# Designing a Helical Minibinder for ClpS

The binder covers a surface of the ATP-dependent Clp protease adaptor ClpS, from Bacteroidota, where helices, strands and loops present both nonpolar and charged side chains. Two helices of the 86-residue minibinder lie across it. Every structure and binding effect here comes from computation, not experiment.

Target sequence: MSSTTPLKQRKAKTIAAIPFYLMVYNDDINTFDYVIKTLMEVCGHELPQATQCTYLIHYKGSCSVKEGAYHELLPIKELLFSKGLCAGLST

Starting binder: FNIGNDLEAAKMPLQAILAIYEMVRKELAETTDPEDRADLRAIIAEQEELLEFMRQKAIASGSPEALRAYEEYKRKFEEVKRKYPQ

Co-folded model of the target and the binder:
């Protein structure tokens, strides 16, 4: 596992300069209980937040479940994906 | 209340993938550092993998709306590739 960070000066990349949103999209496959549990475990939602997000995913098609930098969100998205949720990043 | 949701729901992930794809291809066109270019290309490859995942999902769903949404956004992907060809 590498912890080394380059010391080179770089102009800010567009990806690094804007906030991203971790989205979960409706898939009609996963149960409400499974989605709620997964959001709590992976995204750290408390029960009310996970429940509200699960409702929005099902009835409105999507919900933002976490916000942050692209590289911070990417592994969380991959974990949601590995658990069967339709997850992606958005601006 | 939920009029037209199947088509709009199918487009939401596709629209998100396309937005990042275009943003990163545009950035790549203005980037010369080889390490930065490699990072941007990795992000582009991820968006292409996600688009393929969306294709497989649309086929598995059997939904004509999902397939139409995929085909529409596939064409938009190809337009972005032509606009920013690398």
């Amino acid at each position: 596992m590498s912890s080394t960070t380059p010391l080179k000066q770089r102009k800010a990349k567009t990806i690094a300069a804007i906030p991203f949103y971790l989205m979960v999209y409706n898939d009609d496959i996963n149960t409400f209980d499974y989605v709620i549990k997964t959001l709590m475990e992976v995204c750290g939602h408390e029960l009310p937040q996970a429940t509200q997000c699960t409702y929005l995913i099902h009835y409105k098609g999507s919900c933002s479940v976490k916000e942050g930098a692209y590289h911070e969100l990417l592994p969380i998205k991959e974990l949601l994906f590995s658990k069967g949720l339709c997850a992606g990043l958005s601006t | 209340f939920n009029i037209g949701n199947d088509l709009e729901a199918a487009k939401m992930p596709l629209q998100a993938i396309l937005a990042i794809y275009e943003m990163v291809r545009k950035e790549l066109a203005e980037t010369t550092d080889p390490e930065d270019r490699a990072d941007l290309r990795a992000i582009i490859a991820e968006q292409e993998e996600l688009l393929e995942f969306m294709r497989q999902k649309a086929i598995a769903s059997g939904s004509p709306e999902a397939l139409r949404a995929y085909e529409e956004y596939k064409r938009k992907f190809e337009e972005v590739k032509r606009k920013y060809p690398q």

Each step mutates the working design, meaning the best binder so far, and is judged against it. Mutations are carried forward only where stated.

## Helix 1 and its helix 2 neighbours

Step 1 changes Ala9 to Gly, at a helix 1 position with no stable target contact. The mutation is predicted to be deleterious, and the variant cannot be placed reliably on the target. Contacts do not explain this, though glycine's flexibility may loosen the helix.

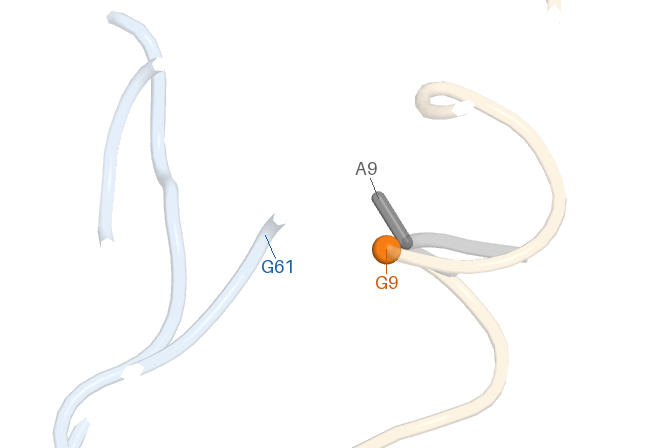
Ala9 to Gly near target Gly61, overlaid on the earlier pose, with the old residue gray, the new orange and the target blue. In every panel, a dashed line is a polar contact in that particular model; the discussion ignores those that don't recur across predictions.

Step 2 changes Val24 to Ala, shortening a helix 1 side chain that rests on target Ile15. The predicted effect is neutral, and Val24 stays. Alanine only grazes Ile15, and binder Met23 loses target Thr14 and Ile18, so this patch seems to tolerate somewhat looser packing.

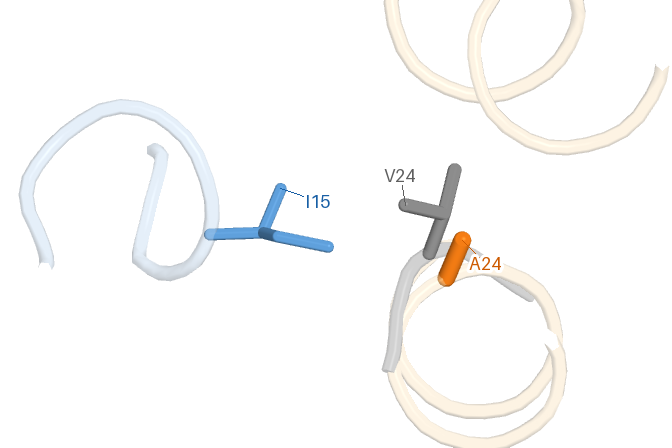
Val24 to Ala beside target Ile15.

Step 3 combines Met23 to His with Ile43 to Ser. Met23, on helix 1, lies against target Thr14, Ile15, Ile18 and Thr91, while Ile43, on helix 2, meets target Ile15 and Tyr70. The result is a predicted loss, with no dependable binding mode. Polar replacements probably suit the hydrophobic surface around Ile15 poorly, but either could be responsible.

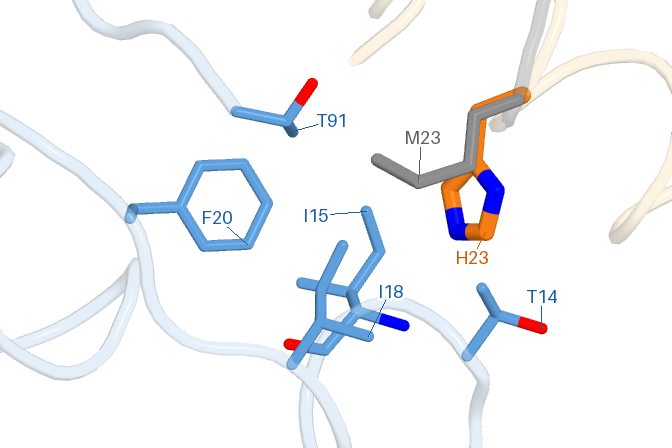
Met23 to His, overlaid on the earlier pose, among target Thr14, Ile15, Ile18, Phe20 and Thr91.

Step 4 changes Ala16 to Ser and Glu35 to Lys. The alanine touches target Ser90, and the glutamate forms a salt bridge with target Lys8. The modelled interface deteriorates and its geometry becomes uncertain. Repulsion between the lysines is a plausible cause, as is serine's weaker preference for helices.

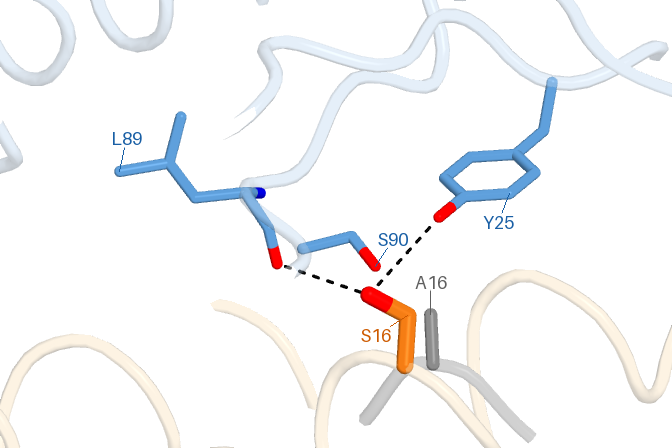
Ala16 to Ser near target Tyr25, Leu89 and Ser90.

## Around target Cys86 and Phe20

Step 5 changes Met54 to Asn on helix 2, where methionine just brushes target Cys86. This brings a large predicted gain, and Asn54 enters the working design. Asparagine makes no lasting target contact, but farther along the helix Asp36 gains a salt bridge to target Lys13, Ile43 reaches target His71, and Gln47 hydrogen-bonds to target Tyr70. Binder Met23 loses target Thr14. The benefit appears indirect, perhaps arising from a shift in how helix 2 sits.

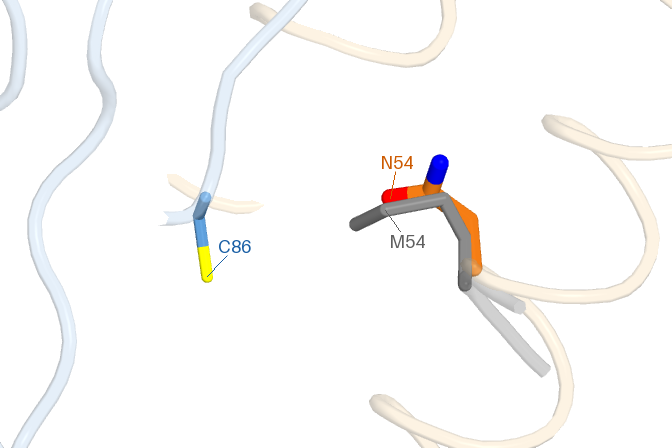
Met54 to Asn beside target Cys86.

Step 6 pairs Ile20 to Leu with Asp39 to His. Ile20, on helix 1, nestles against target Phe20 and Leu89, and Asp39, on helix 2, hydrogen-bonds to target His71. The variant is far inferior by the score and has no well-defined placement. Altered branching at position 20 and lost charge at 39 are both candidate causes.

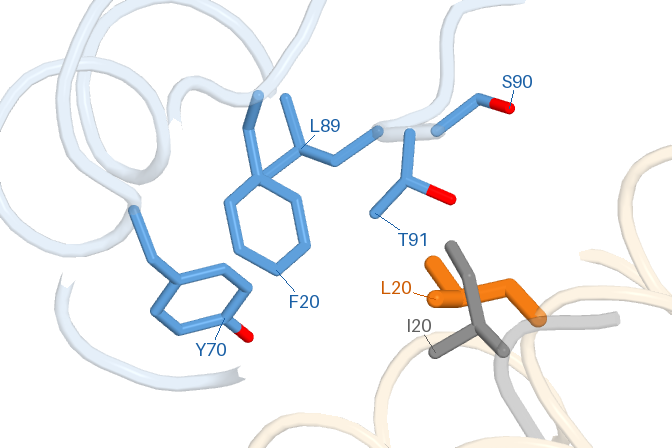
Ile20 to Leu among target Phe20, Tyr70, Leu89, Ser90 and Thr91.

Step 7 changes Met23 to Arg and Val24 to Leu. Both original residues touch target Ile15, and Met23 also meets target Ile18 and Phe20. A large predicted loss follows, leaving the new contacts unresolved. Placing a charge on this nonpolar patch is probably costly, although the larger leucine could also crowd it.

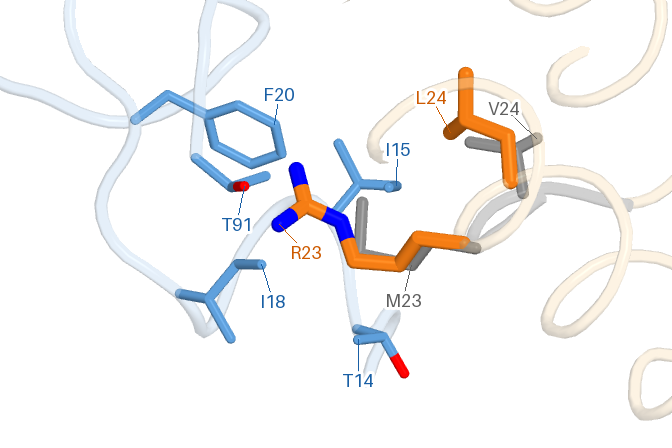
Met23 to Arg and Val24 to Leu, overlaid on the earlier pose, near target Ile15, Ile18 and Phe20.

Step 8 changes Ile20 to Phe alone, at the contact with target Phe20 and Leu89. It is predicted to be strongly deleterious, and no trustworthy complex emerges. Since phenylalanine is also hydrophobic, the site seems to select for size and shape, a reading compatible with the earlier leucine variant.

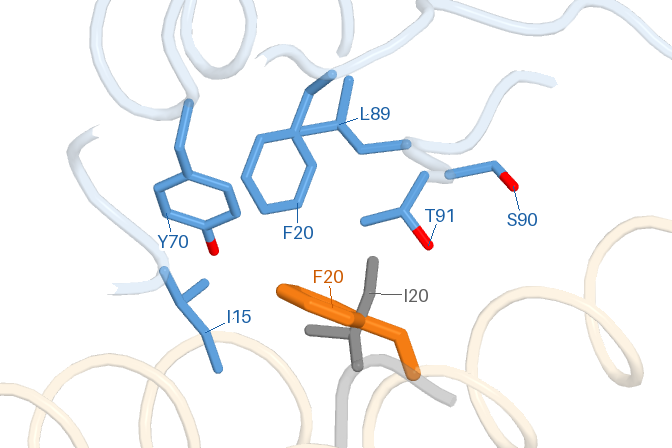
Ile20 to Phe among target Ile15, Phe20, Tyr70 and Leu89.

## The polar face of helix 2

Step 9 changes Asp39 to Ser, replacing the hydrogen-bond partner of target His71. The modelled interface deteriorates sharply, and the binder's position becomes unclear. Serine can still form hydrogen bonds, so the missing feature may be aspartate's charge or reach.

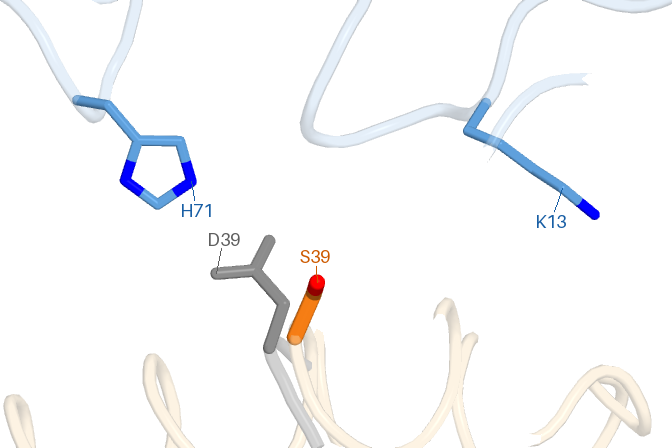
Asp39 to Ser near target Lys13 and His71.

Step 10 combines Asp39 to Glu with Ile43 to Met. Both original residues contact target His71, and Ile43 also lies against target Ile15 and Tyr70. The pair is predicted to be neutral and is not adopted. Glu39 forms a salt bridge with target Arg10, while Met43 keeps the Ile15 and Tyr70 contacts. Binder Ile20 picks up target Ser90, and binder Asp36 loses its bridge to target Lys13. Preserving an acid and a hydrophobe apparently lets these exchanges balance.

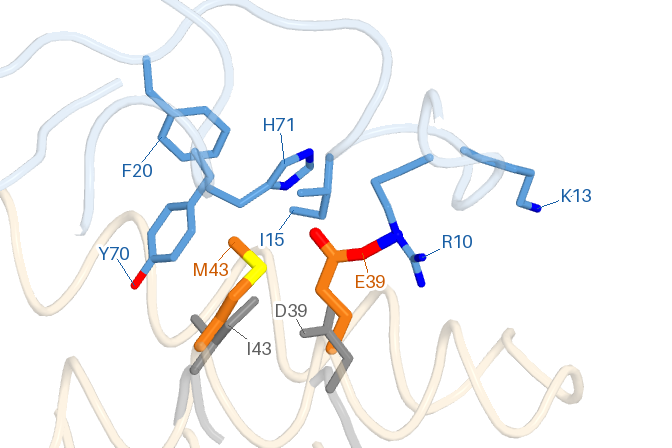
Asp39 to Glu and Ile43 to Met with target Arg10, Lys13, Ile15, Tyr70 and His71.

Step 11 changes Asp39 to Gln, again at the hydrogen bond to target His71. The predicted loss is large, with no settled binding mode. Glutamine resembles glutamate but is uncharged. Of the variants here, only the one retaining an acid holds its ground, suggesting that negative charge matters near the target's basic Arg10 and Lys13.

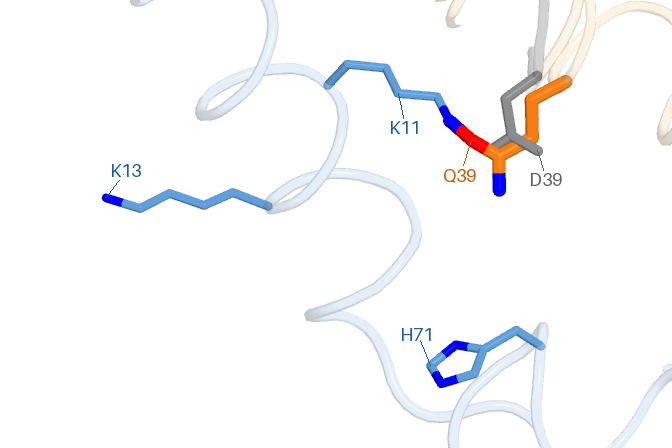
Asp39 to Gln near target Lys11, Lys13 and His71.

Step 12 changes Pro34 to Trp and Gln47 to Trp. Pro34 has no consistent target partner, whereas Gln47 hydrogen-bonds to target Tyr70. This variant is markedly inferior by the score, and its placement is doubtful. A bulky ring at position 47 may disrupt the Tyr70 contact, but an effect at 34 cannot be excluded.

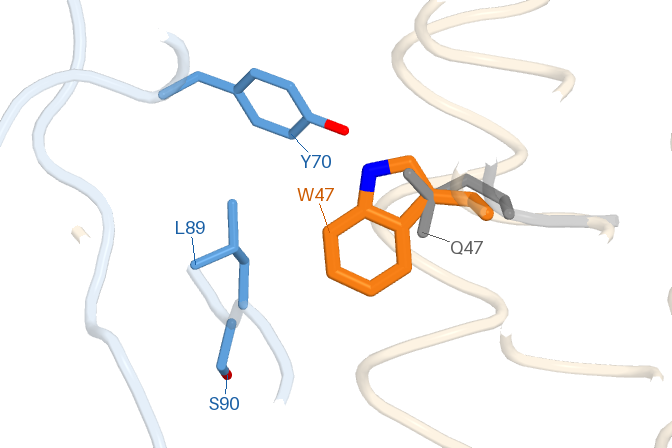
Gln47 to Trp, overlaid on the earlier pose, near target Tyr70, Leu89 and Ser90.

Step 13 changes Glu46 to Gln. The glutamate forms a salt bridge with target Lys77 but also sits near the like charge of target Glu78. The mutation is predicted to be highly deleterious, and no reliable contacts can be assigned. In this design, attraction to Lys77 probably outweighs repulsion from Glu78.

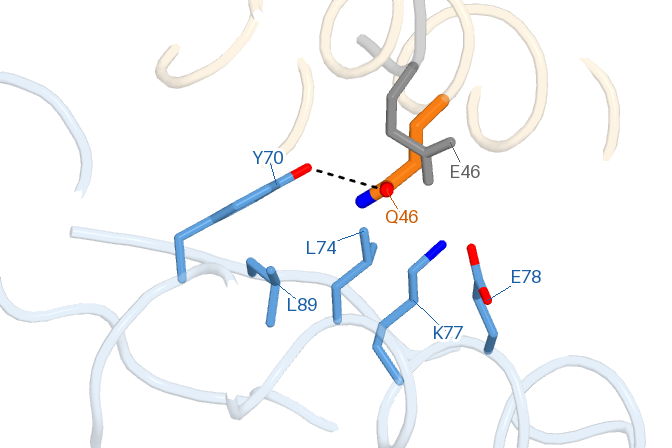
Glu46 to Gln among target Tyr70, Leu74, Lys77 and Glu78.

Step 14 pairs Glu30 to Asp with Asp36 to Leu. Glu30, on helix 1, lacks a persistent target contact, while Asp36 forms salt bridges with target Arg10 and Lys13. The modelled interface deteriorates greatly, leaving the bound arrangement uncertain. Losing those bridges is the likelier cause, though the mutations are not tested separately.

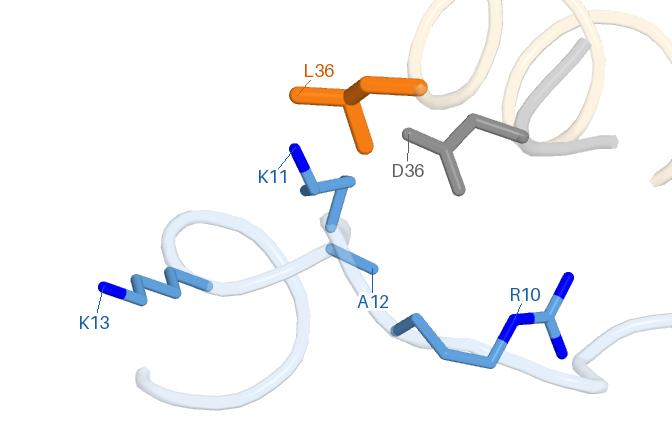
Asp36 to Leu beside target Arg10, Lys11, Ala12 and Lys13.

## Around target Tyr25 and Phe81

Step 15 changes Pro13 to Met in helix 1, where proline leans on target Tyr25. The mutation is predicted to be strongly beneficial and joins the working design. Met13 keeps Tyr25 and also reaches target Cys86, which binder Lys57 releases. Binder Asn5 gains a hydrogen bond to the backbone of target His58, and binder Asp6 gains one to target Asn26, while approaching the like charge of target Asp28. Methionine's reach probably helps, and removing proline may make the helix more regular.

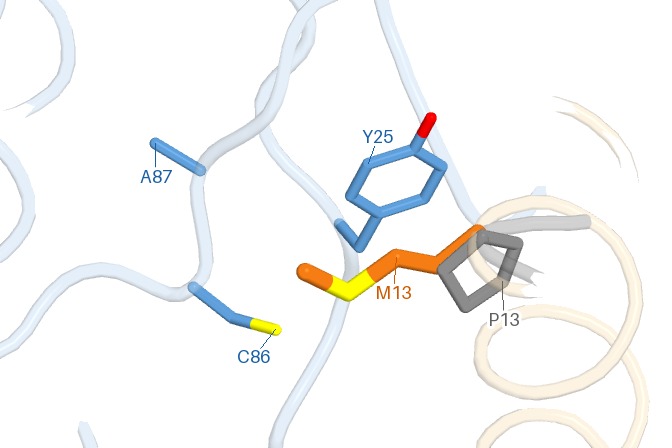
Pro13 to Met with target Tyr25, Cys86 and Ala87.

Step 16 changes Asp6 to Leu, at that contact with target Asn26 near Asp28, and Leu50 to Asp, where helix 2 touches target Phe81. The modelled interface improves, and both mutations are kept. Leu6 lies along target Asn26, Asp27 and Asp28. Asp50 takes over the salt bridge to target Lys77 from binder Glu46, which leaves target Glu78 and hydrogen-bonds to target Tyr70. Binder Ile20 and Met23 regain target Ser90 and Thr14, respectively. Reduced repulsion at both sites may explain the gain, but neither mutation can be credited alone.

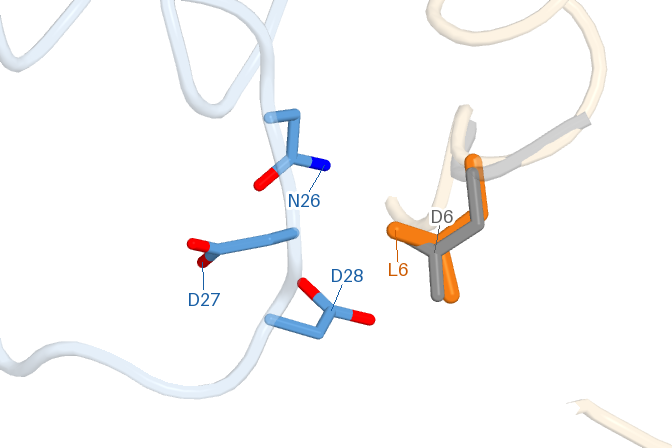
Asp6 to Leu beside target Asn26, Asp27 and Asp28.

## The interface as a whole

The best design carries Asp6 to Leu, Pro13 to Met, Leu50 to Asp and Met54 to Asn. It is far superior to the start by the score, and its interface is predicted with confidence.

Final binder: FNIGNLLEAAKMMLQAILAIYEMVRKELAETTDPEDRADLRAIIAEQEEDLEFNRQKAIASGSPEALRAYEEYKRKFEEVKRKYPQ

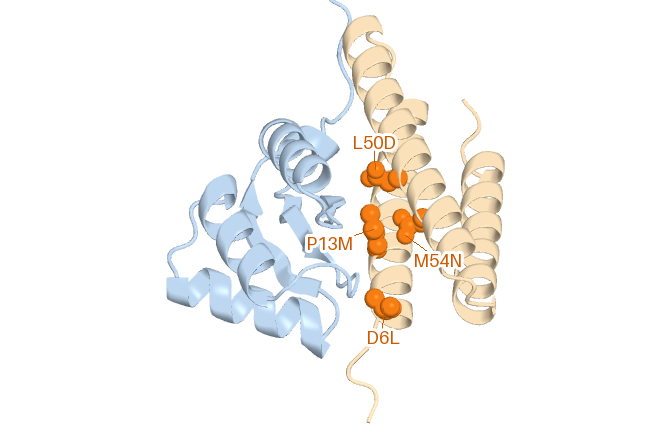
The final complex, with the target pale blue, the binder pale orange and the mutated side chains as orange spheres.

The predictions favor a nonpolar centre, with binder Ile20 fitted against target Phe20 and Leu89, and hydrophobic residues at binder positions 23 and 43 around target Ile15. Position 24 tolerates a smaller side chain. Methionine at 13, spanning target Tyr25 and Cys86, and asparagine at 54 are each supported by a single mutation, while leucine at 6 and aspartate at 50 are supported only together.

Along helix 2, the predictions favor acids at 36 and 39 near target Arg10 and Lys13, an acidic partner for target Lys77, and hydrogen-bonding side chains at 46 and 47 facing target Tyr70. They argue against glycine at 9, proline at 13, phenylalanine at 20 and removal of the acids facing the target's basic residues. Less certainly, because the evidence comes from paired mutations, they also disfavor polar or charged residues at 23 and 43 and a bulky ring at 47.